Client: The site on TusC, a sulfurtransferase complex subunit from Moraxellaceae, is a largely greasy surface with charged and polar groups mixed in. How does a minibinder satisfy both kinds of chemistry?

The target is: MVKSILVIFSQGAGTGQTLLEALSATMVLATFGLNVKVCLLNEAISLLQAPIRSSTPDYQQPFKSAYAMLESFEFYDLLPIWVCQNQQAQLQHFSSSIEHELVDLDPALLSQFDQVLYW

The starting binder is: SEELEIFLEFLREYLEAVKRGEFTPSIERVRALIEILRELLESGEPSPEQEPILRAFISIYEEIAEELERQN

Here is the predicted structure of the unmutated complex.
Amino acid sequence: MVKSILVIFSQGAGTGQTLLEALSATMVLATFGLNVKVCLLNEAISLLQAPIRSSTPDYQQPFKSAYAMLESFEFYDLLPIWVCQNQQAQLQHFSSSIEHELVDLDPALLSQFDQVLYW
Amino acid sequence: SEELEIFLEFLREYLEAVKRGEFTPSIERVRALIEILRELLESGEPSPEQEPILRAFISIYEEIAEELERQN
């Protein structure tokens, strides 16, 4: 009955409330003891870039809170976050304290999960 | 816990944004989440303290699904 869930984020930090939908769903699933692994794909690897403090107050820009939600992952047993190894070169340009690990996201890896949710 | 209450409040704000037409999440993904959470609730694994909170999350996701259907 306890399921293992792979959650794939494919959209970048500036794409609107879809990211916040994915993050909140991920944290809810993990909070209730489901086995959750998060993988960042494509533009979503930009979520690992720590935001530069902006002149706009953070409370008025909910998407800047997405990095803060990622920072909370350590408290929900969601780390390390997976990133596809074919994006390794892009990662070296990011400044992030969030623990991540390179993986080869192939059919064998995907088949290890009871469900895969894609955003 | 305090973290769960923060998530519930975020999800209520999310429902209000859907009602205003400001956001249109995927109904298929919302339904998949509801199914996962209902299976968990029915398993009996949640503690008595977790059960009402889990029911609250399911209820809010169900309202989101209903609103998405109403808008279509």

Consultant: Its three helices lay hydrophobic side chains on the target, while binder Tyr14 hydrogen-bonds to target Glu21 and binder Glu39 pairs with target Lys3. All structures and binding changes here are computed, not measured. Each variant is compared with the template, the best design so far.

Client: Does R29I+A56G outperform the starting design?

Consultant: Yes, by a large predicted margin, and it becomes the template. In helix 2, Ile29 gives up arginine's hydrogen bond to the target's Tyr118 backbone, keeps target Trp119 and adds Ala22, plausibly a good hydrophobic match. Position 56 has no steady contact either way, but neither swap is tested alone.

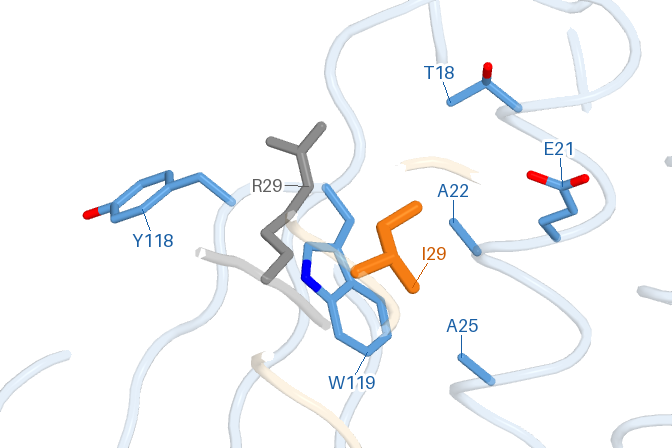
R29I near target Ala22, Tyr118 and Trp119, with the old side chain gray, the new orange and target residues blue. Dashes in these pictures mark polar contacts in a single prediction; the text goes by what most predictions agree on, which may be fewer bonds.

Client: Is binding better after F23W+I29R, or not?

Consultant: It's predicted to be far worse. Loop residue Trp23 adds target Thr18 to its Gln17 contact. Arg29 regains its backbone bond but loses target Ala22, and binder Ala32 and Ile36 also lose packing.

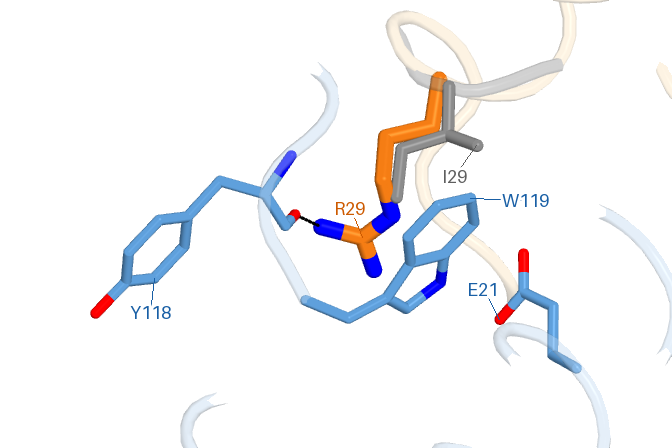
I29R near target Glu21, Tyr118 and Trp119, with the old binder overlaid on the new pose.

Client: If built, would Y14F+I29R+E39Q beat the template?

Consultant: Probably not; it's expected to fall far short. Phe14 lacks the hydroxyl that bonds to target Glu21, Arg29 loses target Ala22, and neutral Gln39 trades the salt bridge for a bond to the target's Val2 backbone. The binder also shifts.

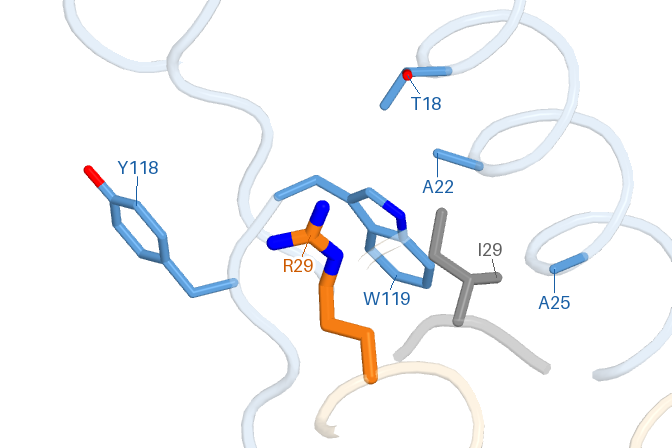
I29R near target Ala22, Tyr118 and Trp119.

Client: Does E39V+E45L outperform the template?

Consultant: No, it underperforms badly in the prediction, with no reliable placement. Valine cannot pair with target Lys3, and leucine's side chain cannot replace Glu45's hydrogen bond to the target's Met1 backbone, so lost polar anchoring may be responsible.

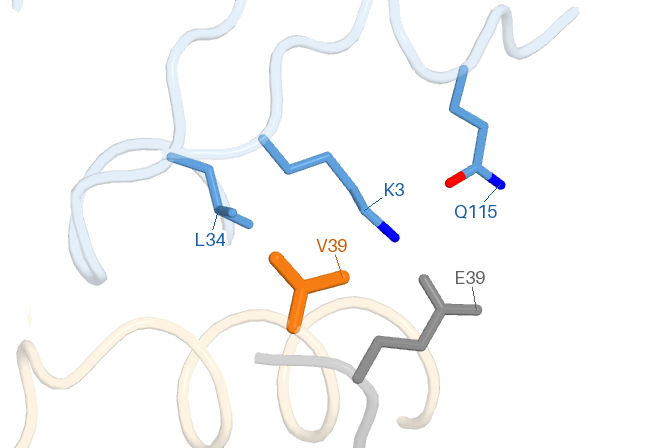
E39V overlaid on the earlier pose, near target Lys3, Leu34 and Gln115.

Client: Is binding better after S26N+F57P+Y61F?

Consultant: No, predicted binding is far worse, and the docking is uncertain. In the template, Ser26 makes a backbone hydrogen bond to target Glu21, and Phe57 covers target Val28 and Phe32. Proline removes that ring and may disrupt helix 3, though the other swaps could contribute.

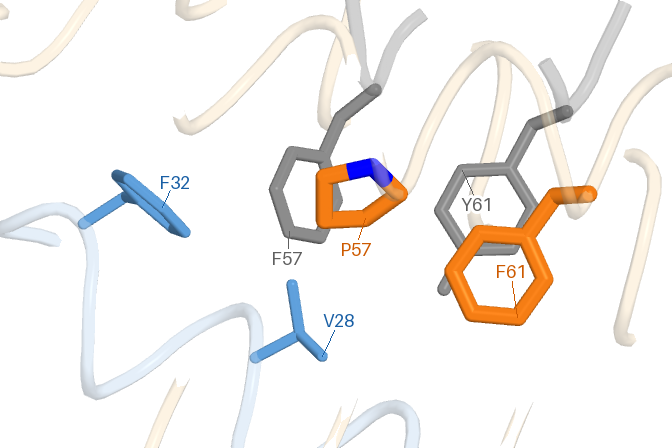
F57P+Y61F near target Val28 and Phe32.

Client: Would P25N+E45W beat the template?

Consultant: Probably not; it's modelled as far weaker. Trp45 leaves target Met1 for Phe32 and Gly33, while position 25 stays peripheral. Binder Ser26, Leu37 and Leu40 each lose a contact, suggesting that the new packing comes at a price.

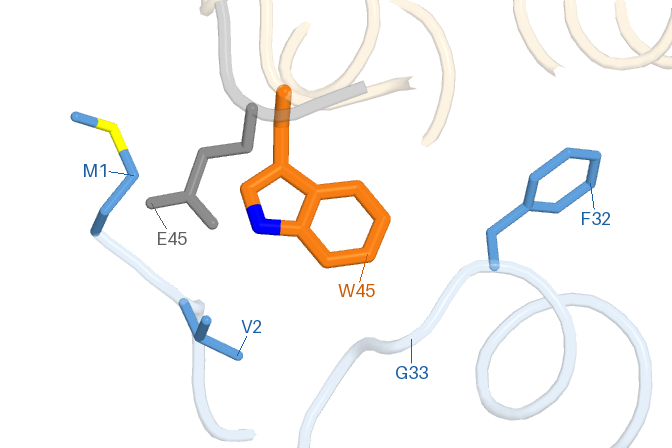
E45W near target Met1, Val2, Phe32 and Gly33.

Client: Does I36M+L37V outperform the template?

Consultant: No, it's predicted to do far worse, and no trustworthy arrangement emerges. The template's Ile36 nestles among target Ile5, Leu29, Gln115 and Leu117, and its Leu37 meets target Phe32. Both swaps remain hydrophobic, so shape probably matters here.

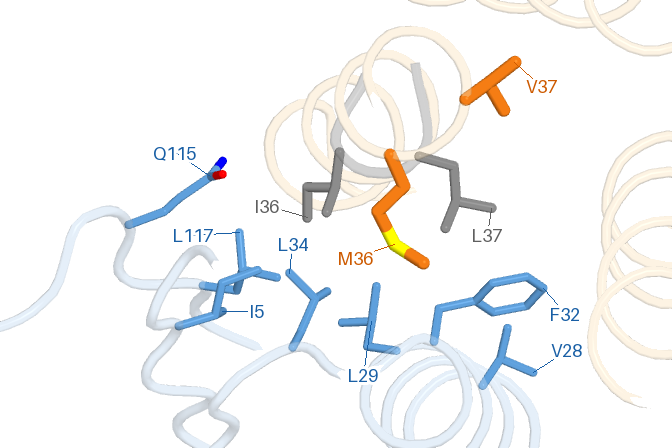
I36M+L37V near target Ile5, Leu29, Phe32 and Leu117.

Client: Is binding better after L4F+Y14L, or not?

Consultant: It's computed to be worse. In helix 1, Phe4 touches target Thr31 and Phe32 just as leucine does. Leu14 loses the hydrogen bond to target Glu21 and finds no steady replacement, which may explain the decline.

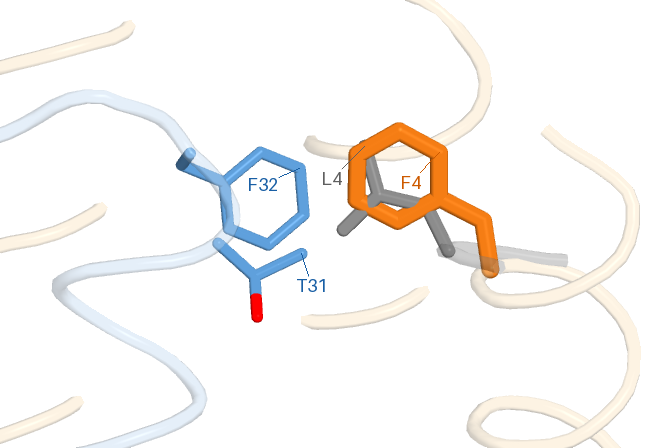
L4F near target Thr31 and Phe32.

Client: If built, would L4A+I29Q beat the template?

Consultant: Probably not; it's expected to fall far short, with no dependable binding position. Alanine offers less surface to target Thr31 and Phe32, and glutamine puts a polar amide where isoleucine meets target Ala22 and Trp119. Either could hurt.

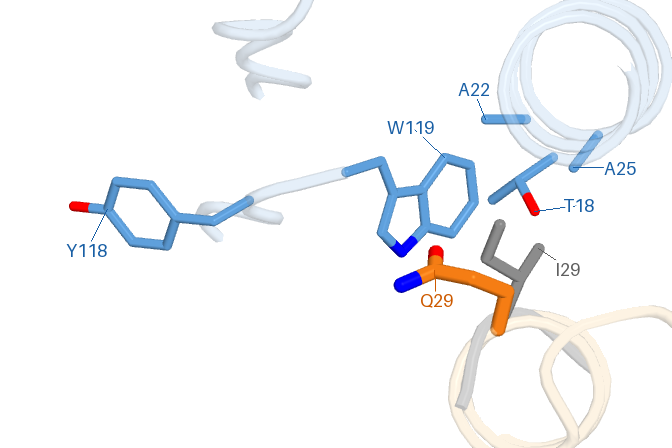
I29Q overlaid on the earlier pose, near target Ala22 and Trp119.

Client: Does I29R+E39Q+L40I outperform the template?

Consultant: No, its predicted binding is far weaker. The binder shifts, Arg29 loses target Ala22, and Gln39 loses the salt bridge. Ile40 keeps target Leu34 but lets go of Phe32.

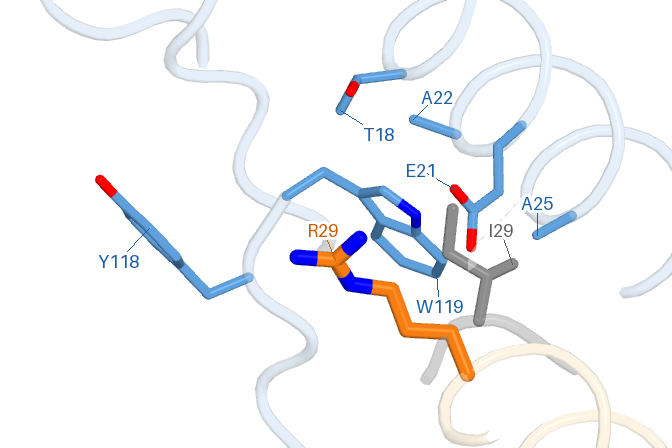
I29R near target Glu21, Ala22 and Trp119.

Client: Is binding better after F10L+F23W+I29R?

Consultant: Better, yes, by prediction, and this becomes the template. Leu10 reaches target Phe63, whereas Phe10 has no steady contact. Trp23 adds a hydrogen bond to target Thr18, and Arg29 forms a salt bridge with target Glu21, which loses its bonds to binder Tyr14 and Ser26. Since F23W+I29R alone fares far worse, F10L makes the difference in this combination, perhaps by letting helix 1 settle differently.

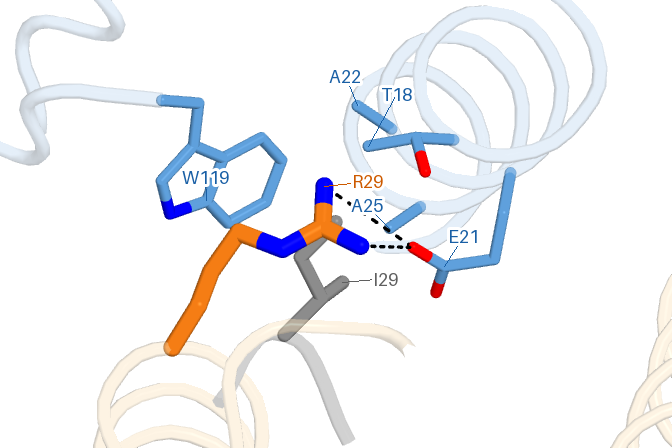
I29R near target Thr18, Glu21 and Trp119.

Client: Would S26P+E45R beat that template?

Consultant: Most likely, yes; predicted binding improves, and both loop swaps carry forward. Pro26 rests against target Thr18, where serine has no steady contact, and Arg45 packs against target Val2, which glutamate only grazes. Binder Arg29 also gains target Thr18 and Ala22. Proline may steady its loop, but the credit can't be divided.

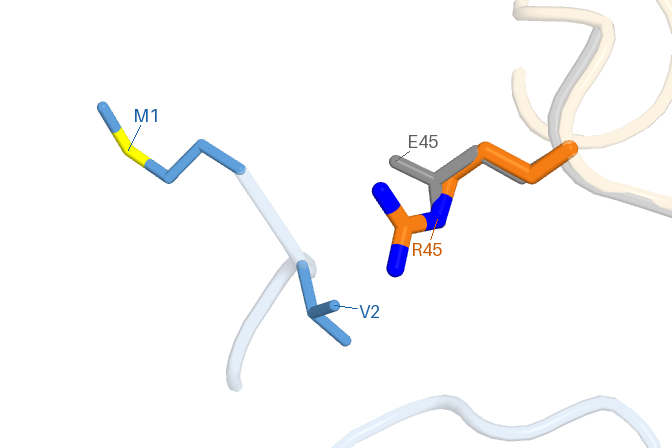
E45R near target Met1 and Val2.

Client: Does L33Q+R45P outperform the template?

Consultant: No, it's predicted to underperform heavily. Binder Leu33 sits among target Ala25, Leu29 and Trp119. Glutamine bonds to the Ala25 backbone but loses Trp119, and probably suits this greasy patch poorly. Pro45 loses target Val2, and binder Arg29 loses its salt bridge.

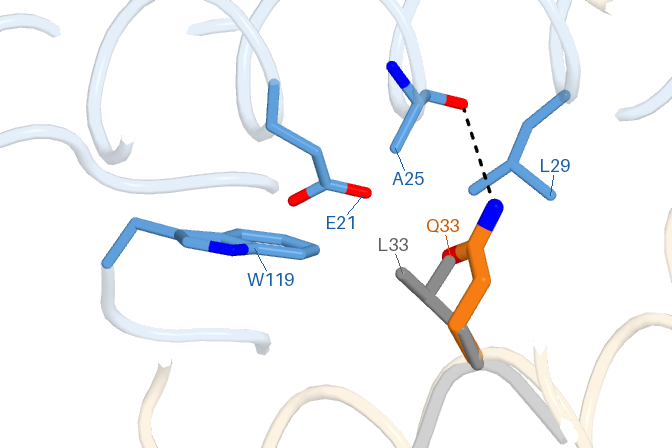
L33Q near target Ala25, Leu29 and Trp119.

Client: Is binding better after Y14N+W23Q+E39S, or not?

Consultant: It's modelled as worse. Asn14 keeps only target Glu21, Gln23 keeps only target Gln17, and Ser39 loses target Lys3. Smaller polar groups seem unable to replace two rings and a charge.

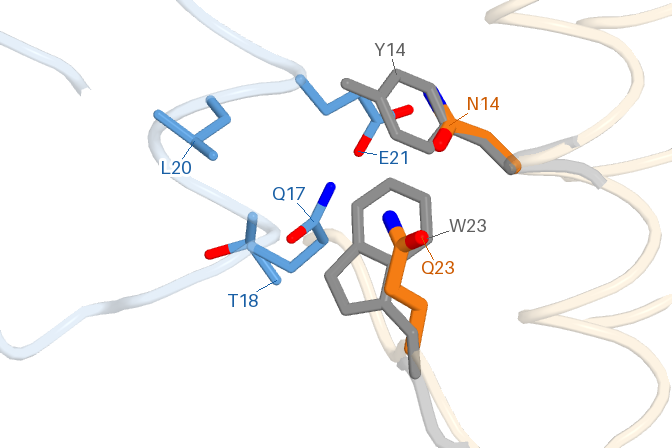
Y14N+W23Q near target Gln17, Thr18, Leu20 and Glu21.

Client: If built, would I36M+E39Q beat the template?

Consultant: Probably not; it's expected to fall short. Met36 exchanges target Gln115 for Leu29, and Gln39 forfeits the pairing with target Lys3. Binder Pro26 and Arg29 also leave target Thr18, so the cost may extend beyond the swapped positions.

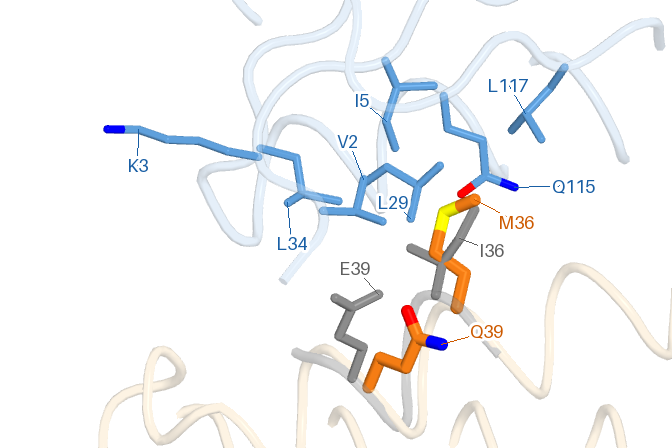
I36M+E39Q near target Lys3, Ile5, Leu29 and Gln115.

Client: Does F7N+L40W+R45Y outperform the template?

Consultant: No, it underperforms in the prediction. Binder Phe7 spans target Met27, Val28, Phe63 and Tyr76, whereas asparagine keeps only Val28 and bonds to target Ser24. Binder Trp40 and Tyr45 add packing and hydrogen bonds, apparently without making up for the lost ring.

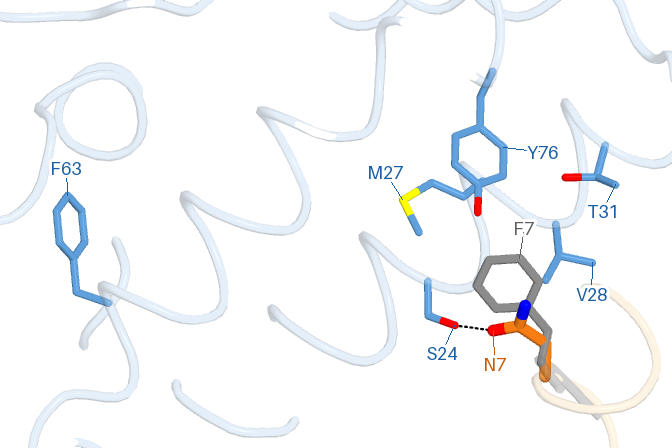
F7N near target Ser24, Met27, Val28, Phe63 and Tyr76.

Client: Is binding better after A17I+Q50N+L54V?

Consultant: Not better; it's predicted to be about unchanged. Position 17 still only brushes the target, and in helix 3 the shorter Asn50 and Val54 both still reach target Phe32.

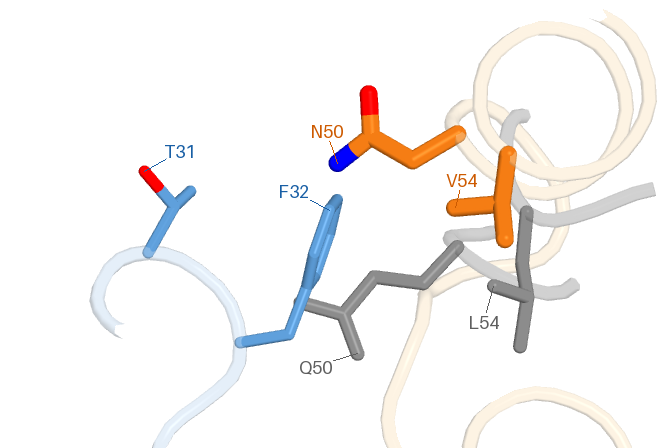
Q50N+L54V near target Thr31 and Phe32.

Client: Which design comes out best overall?

Consultant: The one carrying F10L+F23W+S26P+E45R+A56G, with the original Arg29 restored. Its predicted binding is far better than the start's, and its interface is modelled with confidence.

Its sequence is: SEELEIFLELLREYLEAVKRGEWTPPIERVRALIEILRELLESGRPSPEQEPILRGFISIYEEIAEELERQN

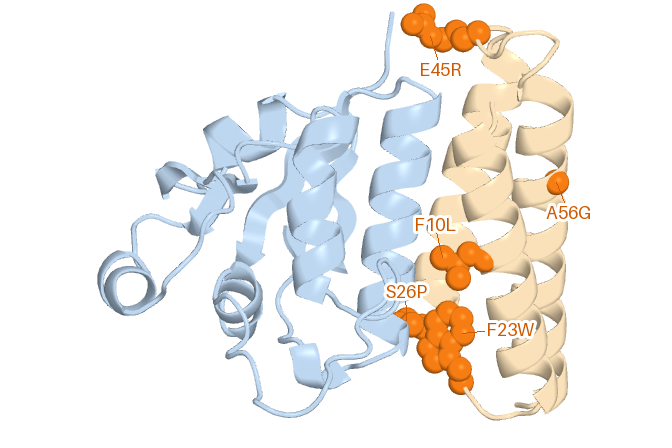
The final complex, with the target pale blue, the binder pale orange and side chains that differ from the start as orange spheres.

Client: So what does this target want from a binder?

Consultant: The predictions favor a closely fitted hydrophobic center. That means binder Phe7 and Leu10 at target Phe63, binder Leu33 at target Ala25, Leu29 and Trp119, and binder Ile36 at target Ile5 and Leu117. Binder Leu4, Leu40 and Phe57 surround target Phe32.

Around that center, they favor binder Tyr14, Trp23 and Pro26 along the target's Gln17 to Glu21 stretch, and binder Glu39 opposite target Lys3. Every variant lacking that acid loses, though always alongside other swaps. Binder position 29 depends on context: isoleucine does well with Phe10, and arginine with Leu10 and Trp23.

They disfavor polar side chains at binder positions 7 and 33, methionine at 36 and proline within helix 3. These too are inferences from combined swaps.